# A nanobody against the FAD assembly factor SdhE

Target, SdhE from Aliarcobacter cryaerophilus: MIVLLKKKYDDLTYSERLFVNDIFENATKEDLEVLKNIYFIDMEDIKEIFLTSPYSDDKIFLEILKDYKCK

Starting nanobody: EVQLVESGGGLVQPGGSLRLSCAASGFTLAIYPMAWFRQAPGKEREGVSGIIAILGRIYYADSVKGRFTISSDNAKNTVYLQMNSLRPEDTAVYYCARSTNPFLDILAPENMDYWGKGTLVTVSS

The predicted pose of the binder on its target:
Amino acid sequence: MIVLLKKKYDDLTYSERLFVNDIFENATKEDLEVLKNIYFIDMEDIKEIFLTSPYSDDKIFLEILKDYKCK
Amino acid sequence: EVQLVESGGGLVQPGGSLRLSCAASGFTLAIYPMAWFRQAPGKEREGVSGIIAILGRIYYADSVKGRFTISSDNAKNTVYLQMNSLRPEDTAVYYCARSTNPFLDILAPENMDYWGKGTLVTVSS
């Protein structure tokens, strides 16, 4: 089971780390909308994990996250 | 674009084993309910097994429990169906399918929004 609530990247289990790595590398807008609207995952938790991860300089994913604030 | 490509079907003797693969592209597989369905000639498409990786949930039809194992490799964006102790009645075209809603019956074909083309499994002496 994947639980991301109020975590930083280094707090994640192995399975959670694999999951978020896949999200950071490959997630589409649809993926993120399903996480938010169907699974009720707070996108701020995703952002905090991302910003504390080895992926934190990936401008593409940061731009995707910014679109959620405008909605 | 969302694509699902099944592979691993073939001809096998009763009691044999096969491993089916479903390679997904265009979405993050771990987020979405994924399921295997099958359709034998003259029959309706029926749910076989499902997995919701993000929730850690796995489902089986009663007819395959103990013989089939569903799994996923999220790094490869791929779902597998290990089929053991195969019987002639397992002969069918096997389909991989995706849903967007984990609250719906994962083994109901009407709840799926994308389907693969299918892979044929024949179990015969």
């Amino acid at each position: 089971m994947i639980v991301l609530l109020k975590k930083k990247y280094d707090d994640l289990t192995y399975s959670e780390r694999l999951f978020v790595n896949d999200i950071f590398e490959n997630a589409t807008k649809e993926d993120l909308e399903v996480l938010k609207n169907i699974y009720f995952i707070d996108m701020e938790d995703i952002k905090e994990i991302f910003l504390t991860s080895p992926y934190s300089d990936d401008k593409i994913f940061l731009e995707i996250l910014k679109d959620y604030k405008c909605k | 674009e969302v694509q699902l490509v099944e592979s691993g079907g073939g001809l096998v003797q009763p009691g044999g084993s096969l491993r089916l693969s479903c390679a997904a592209s265009g979405f993050t597989l771990a987020i979405y309910p994924m399921a295997w369905f099958r359709q034998a000639p003259g029959k309706e498409r029926e749910g076989v097994s499902g997995i919701i990786a993000i929730l850690g949930r796995i489902y089986y039809a009663d007819s395959v429990k103990g013989r089939f194992t569903i799994s996923s490799d999220n790094a490869k964006n791929t779902v597998y169906l290990q089929m053991n102790s195969l019987r002639p009645e397992d002969t069918a075209v096997y389909y991989c399918a995706r849903s967007t809603n984990p609250f719906l019956d994962i083994l109901a074909p009407e709840n799926m929004d994308y389907w693969g083309k299918g892979t044929l499994v024949t179990v015969s002496s």

The site is mostly helical. The target presents hydrophobic F19, I23, V34, L35, I38 and Y39 alongside acidic D22, E30 and D31, with I2 on a nearby loop. The binder meets it with all three CDRs.

Numbering runs sequentially along each chain rather than following an antibody scheme. Each variant is made from the template, the best design so far, and compared with it. Every structure and binding effect here is computed, not measured.

## CDR1 and the helical face

The first variant combines T to V at position 28 in CDR1 with L to W at position 55 in CDR2. The binder's T28 packs against the target's I23 and hydrogen-bonds to its D31, while L55 rests on target Y39. The pair is predicted to strengthen binding greatly and becomes the template.

V28 gives up the side-chain hydrogen bond, keeps a backbone bond to target D31, and packs across target D22, I23, N26, A27 and D31. W55 stays on target Y39. Broader nonpolar contact may help at either position, but the credit cannot be divided.

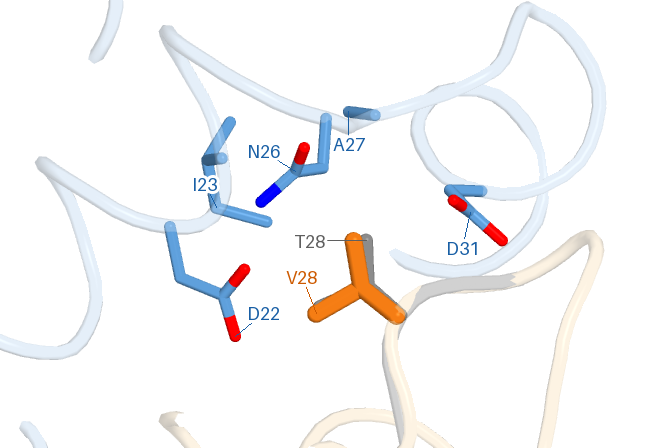
T28V near target D22, I23, N26, A27 and D31, with the old side chain gray, the new one orange and target residues blue. Each close-up shows one of several predicted models, with close polar atoms joined by dashes; a bond that most other predictions lack is treated as absent in the text.

Next come V to P at position 28 and Y to V at position 32. The binder's V28 covers the patch around target I23, and Y32 hydrogen-bonds to target D31 while packing on it and V34. In the model, this variant associates far less readily than the template, and no reliable pose emerges. Proline lacks a backbone NH and valine lacks tyrosine's reach and hydroxyl, so either could be responsible.

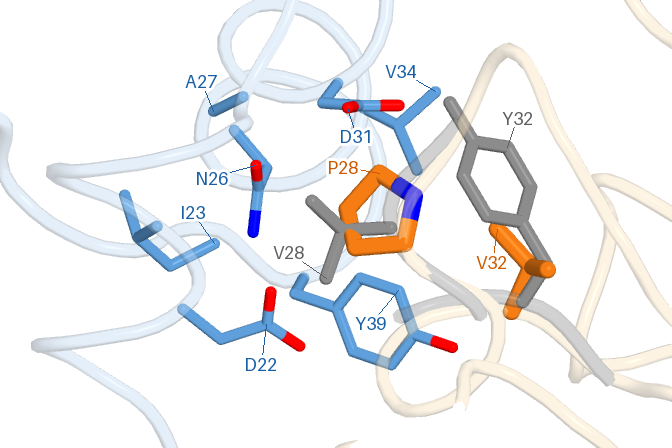
V28P and Y32V laid onto the template's pose, near target I23, D31 and V34.

I to V at position 31 shortens a binder side chain that touches target F19, I23, D31, V34, L35 and Y39, and whose backbone hydrogen-bonds to that Y39. The predicted effect on binding is a large reduction. The complex cannot be modelled with confidence, so lost packing in this template is only a guess.

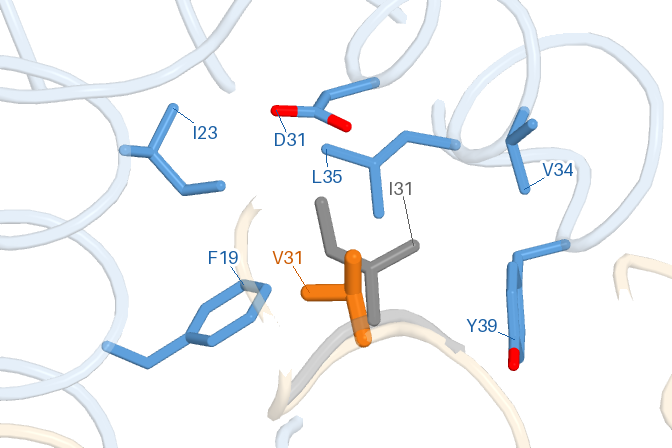
I31V laid onto the template's pose, among target F19, I23, V34, L35 and Y39.

V to I at position 28 enlarges the binder residue lying on target D22, I23, N26, A27 and D31. With this substitution, the modelled complex stays about as stable as before, and the template is kept. I28 makes the same contacts. The binder's Y32 gains a hydrogen bond to the target's D31 backbone, while binder I31 loses packing on target I23 and Y39, and these shifts may cancel.

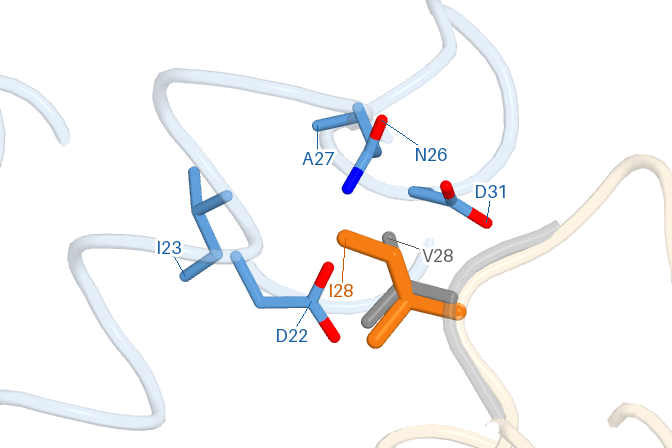
V28I beside target D22, I23, N26, A27 and D31.

## The CDR3 edge

F to N at position 103 replaces a binder ring that only grazes target I38. Given this substitution, the variant is expected to surpass the template in binding, and it becomes the new template. N103 has no lasting contact with the target, so contacts do not explain the gain. A polar residue may simply suit a position with so little to pack against.

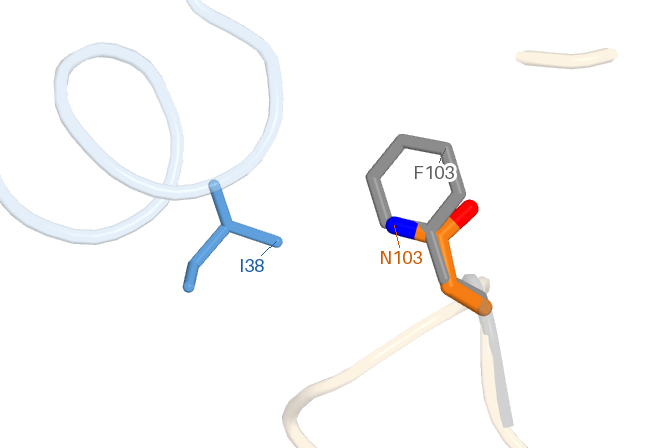
F103N near target I38.

R to S at position 98 changes the binder residue that forms a salt bridge with target E30. Once serine is in the sequence, predicted affinity is much lower, and the pose becomes uncertain. Serine is too short and uncharged to replace the bridge, though the arginine may also support the shape of CDR3.

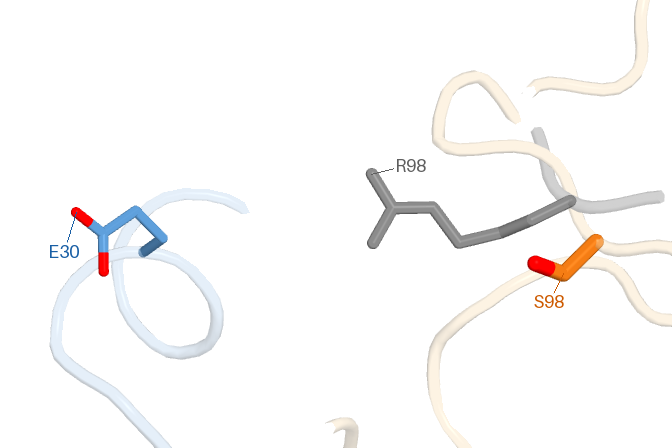
R98S near target E30.

## Where CDR1 and CDR2 meet the target

The following variant pairs V to N at position 28 with W to L at position 55. The binder's V28 packs around target I23 and A27, and W55 on target Y39. Together the substitutions are predicted to weaken binding greatly.

N28 hydrogen-bonds to target D22 and keeps the backbone bond to D31, but loses valine's packing. L55 still touches target Y39, and binder Y32 picks up target E30. The binder's I54 loses both its packing and its backbone hydrogen bond with target I2. The new polar contact apparently cannot offset these losses, which belong to the pair.

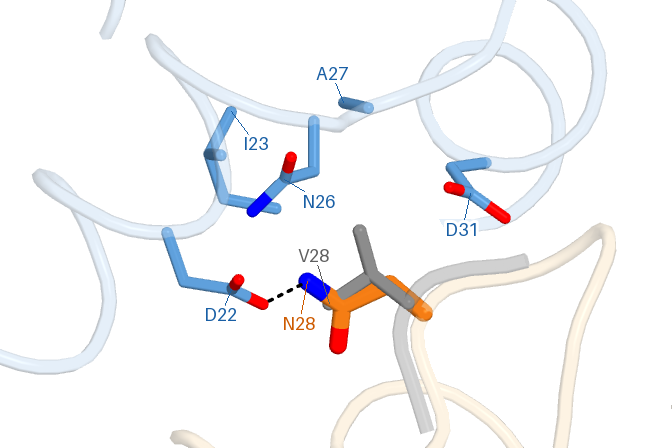
V28N near target D22, I23, N26, A27 and D31.

Y to R at position 32 replaces the binder tyrosine that bonds to target D31 and packs on V34. This variant is modelled as associating less readily than the template. R32 forms salt bridges with target E30 and D31 and still touches V34. Elsewhere, binder A30 leaves target F19, binder I31 leaves target I23, and binder I54 loses its backbone bond to target I2. Charge pairing seems to come at the cost of the surrounding fit.

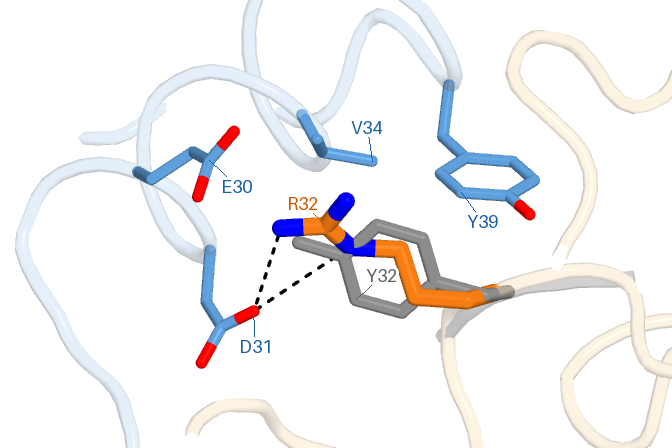
Y32R near target E30, D31 and V34.

Y to F at position 32 removes only the hydroxyl from that binder ring on target D31 and V34. Judged against the template, the computed effect on binding is a reduction. F32 keeps the packing but cannot hydrogen-bond to target D31, which suggests that the hydroxyl itself matters.

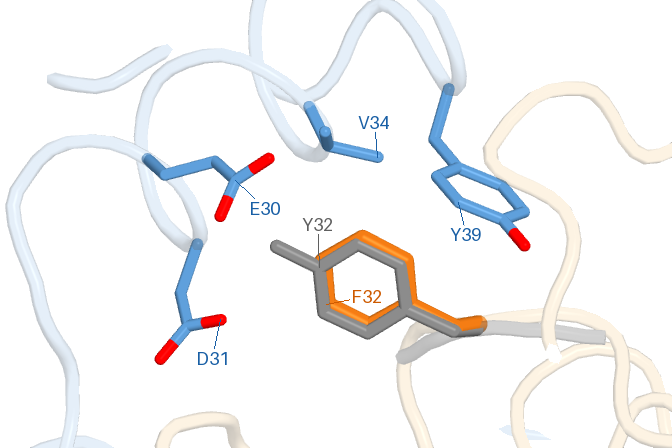
Y32F near target E30, D31 and V34.

I to L at position 52 alters a CDR2 residue that just brushes target Y39. Owing to this substitution, the complex is predicted to weaken. L52 is equally peripheral, but contacts disappear between binder A30 and target F19 and between binder I31 and target I23, as does the backbone bond from binder I54 to target I2. Isoleucine's branching may help hold the neighboring loops in place.

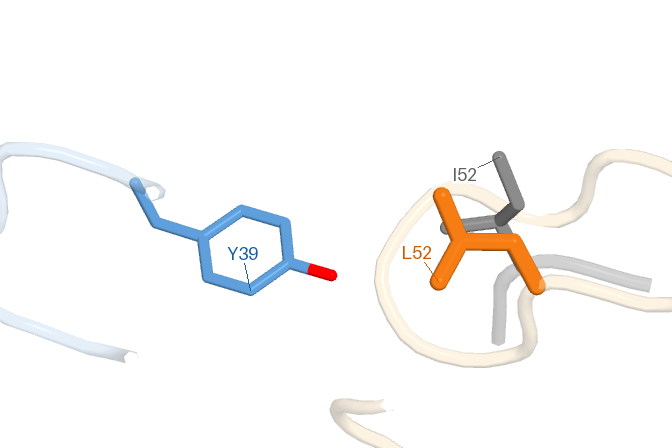
I52L near target Y39.

I to V at position 31 is now made in the template carrying N103, where binder I31 packs on target F19, I23, D31, V34 and L35. The variant is expected to bind better than the template, and it is carried forward.

V31 keeps target F19, V34 and L35 and the backbone bond to Y39, but no longer reaches I23 or D31. Binder I54 also stops packing on target I2. These contacts explain neither the gain nor the reversal from the earlier attempt. The two templates differ only at position 103, so the result may depend on that background or reflect uncertainty in the prediction.

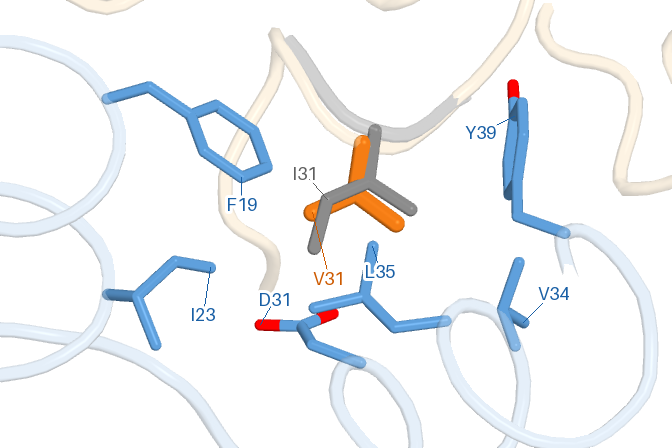
I31V among target F19, I23, V34, L35 and Y39.

V to N at position 28, this time alone, changes the binder residue spanning target D22, I23, N26, A27 and D31. With asparagine there, predicted affinity is far lower, and no dependable pose is found. A polar amide probably substitutes poorly for valine's nonpolar surface, even with W55 retained.

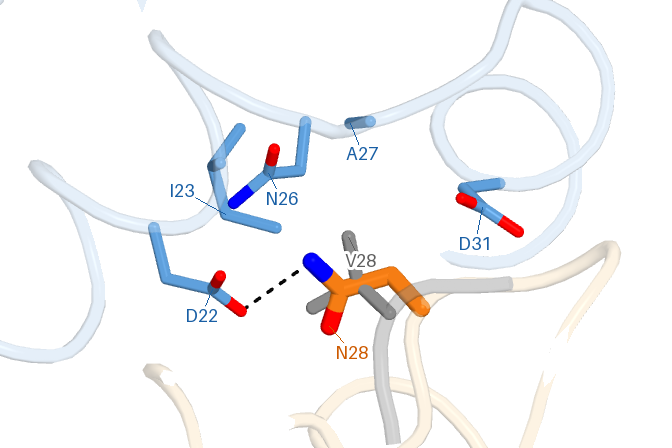
V28N beside target D22, I23, N26, A27 and D31.

V to E at position 28 puts a negative charge where the binder's valine covers that same patch. It is predicted to weaken binding greatly, leaving the binder without a trustworthy placement. Repulsion from target D22 and D31 could add to the loss of nonpolar packing.

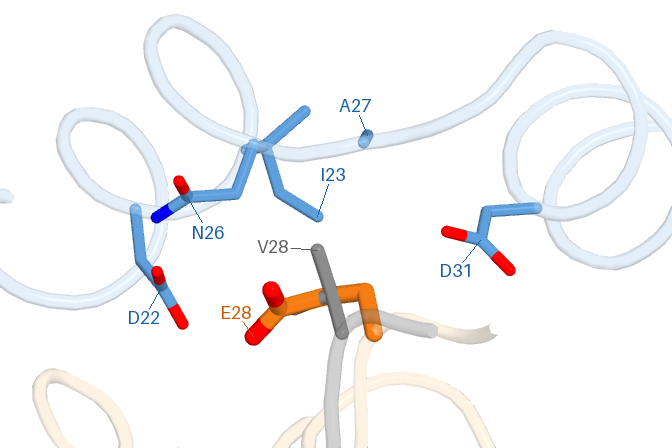
V28E beside target D22, I23 and D31.

## Around the target's D31, V34 and I38

N to I at position 101 changes a CDR3 residue in faint contact with target I38. The modelled variant associates far less readily than the template. I101 finds no steady partner on the target. So small a contact change does not account for the drop; asparagine may help shape the loop leading into binder P102, which packs on target I38 and Y39.

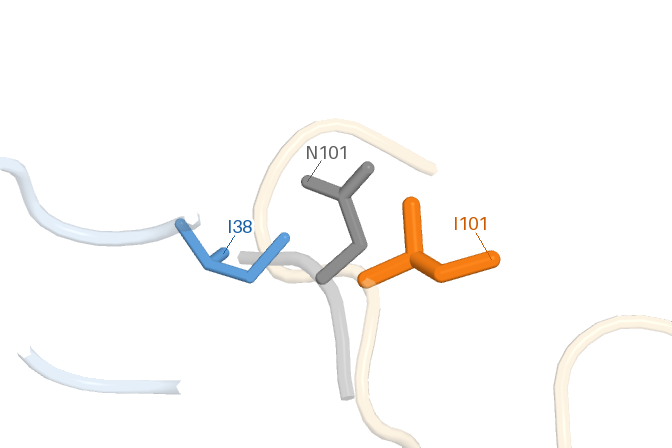
N101I near target I38.

V to K at position 28 places a positive charge where the binder's valine lies against target I23, D22 and D31. The predicted effect is a large reduction in binding, with no credible pose. Since asparagine and glutamate also fare badly while isoleucine is tolerated, this position appears to need nonpolar packing more than charge complementarity.

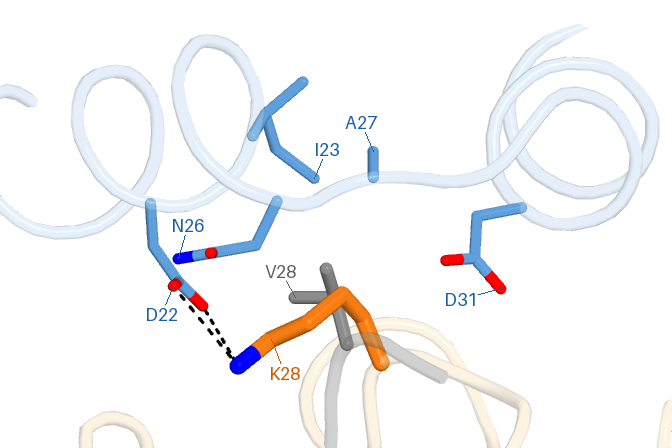
V28K beside target D22, I23 and D31.

T to L at position 100 enlarges a CDR3 residue that lightly touches target V34 and I38. The complex is computed to hold about as well as before, so the template stays. L100 remains just as marginal, presumably too far out to bury its extra surface.

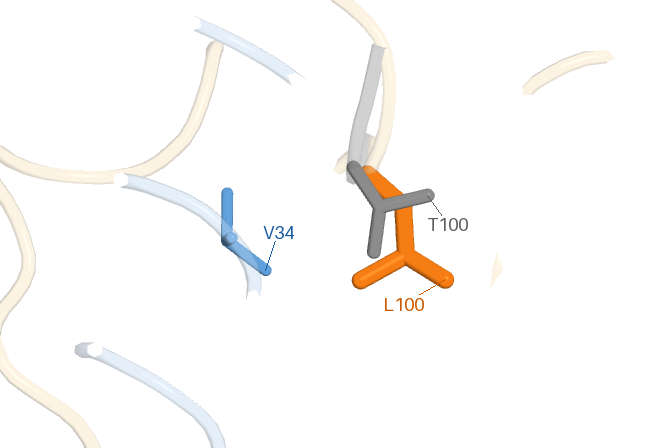
T100L near target V34.

Y to K at position 32 exchanges the binder ring on target D31 and V34 for a flexible, positive chain. The variant is expected to fall far short of the template in binding, and its pose is unresolved. As with arginine, a charge that complements the nearby acids seems unable to replace the ring and hydroxyl.

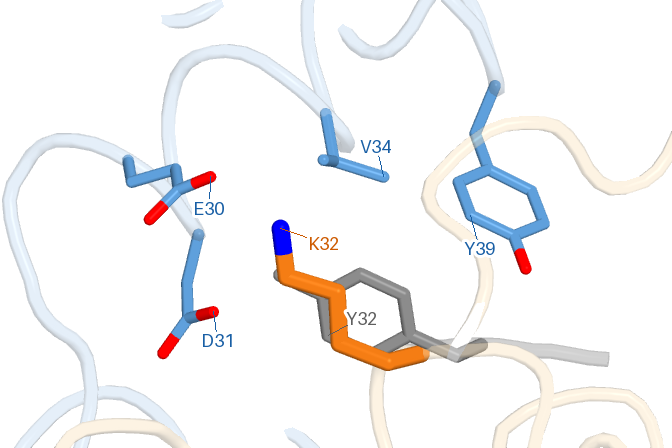
Y32K near target E30, D31 and V34.

## CDR2 beside the target's Y39

I to W at position 54 enlarges a binder residue that packs on target F19 and Y39 and shares a backbone hydrogen bond with target I2. Once tryptophan is in place, affinity is predicted to be much lower. W54 touches target I2, L4, F19, I23, L35 and Y39, but the backbone bond is gone. The bulky ring probably pushes the two backbones out of alignment despite its wider reach.

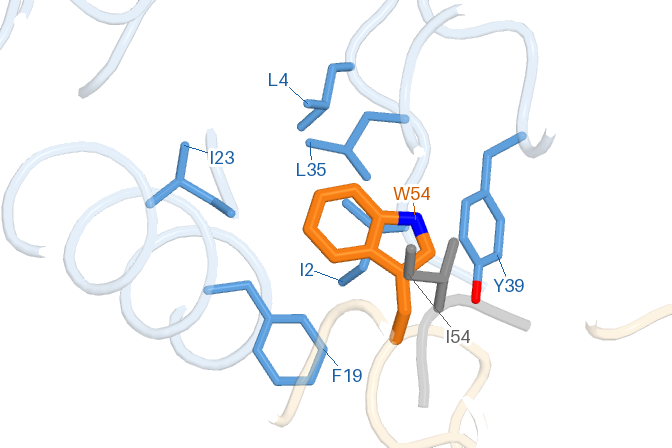
I54W among target I2, L4, F19, I23, L35 and Y39.

W to V at position 55 shrinks the binder residue resting on target Y39. It is predicted to weaken binding, and the template is retained. V55 still touches that tyrosine, and binder I54 regains packing on target I2. A broad aromatic face likely covers the target's ring better than valine can.

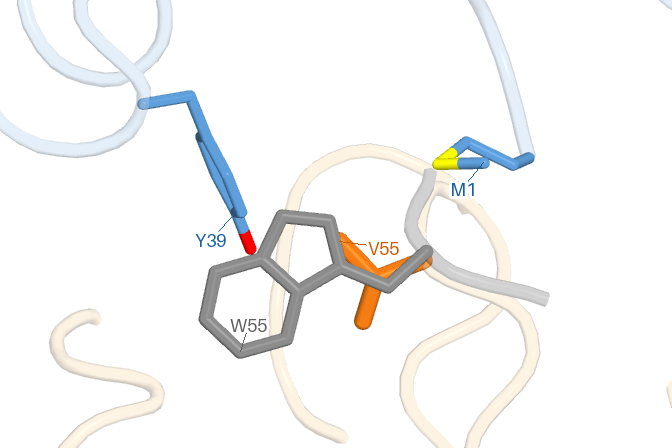
W55V near target M1 and Y39.

## What the target wants from a binder

The best design carries T28V, I31V, L55W and F103N. It is predicted to bind far better than the start, with a confidently modelled interface.

Final nanobody: EVQLVESGGGLVQPGGSLRLSCAASGFVLAVYPMAWFRQAPGKEREGVSGIIAIWGRIYYADSVKGRFTISSDNAKNTVYLQMNSLRPEDTAVYYCARSTNPNLDILAPENMDYWGKGTLVTVSS

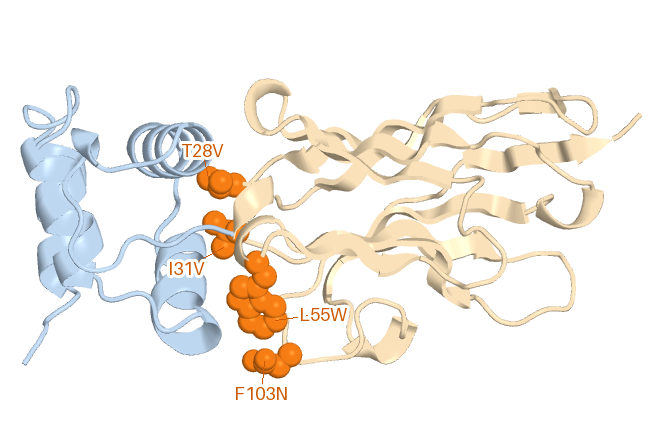
The whole final complex, with the target pale blue, the binder pale orange and side chains that differ from the start as orange spheres.

The predictions favor a binder whose CDR1 supplies close nonpolar packing and well-placed hydrogen bonds. Position 28 prefers valine or isoleucine over the target's I23 and A27, with a backbone bond to D31. Binder A30 rests on target F19, and V31 fits among target F19, V34 and L35, although its advantage over isoleucine appears in only one background. Position 32 favors tyrosine, with the ring on target V34 and the hydroxyl available to D31.

In CDR2, the predictions favor I52, an I54 that preserves the backbone bond to target I2, and W55 against target Y39. In CDR3, P102 packs on target I38 and Y39, and asparagine is preferred at peripheral positions 101 and 103. Arginine is favored over serine at position 98, although its salt bridge to target E30 is not among the final contacts.

The models argue against asparagine or a charge at binder position 28, a positive charge at 32, and tryptophan's bulk at 54. On this target, added salt bridges or wider contact do not improve predicted binding when they disturb the existing fit.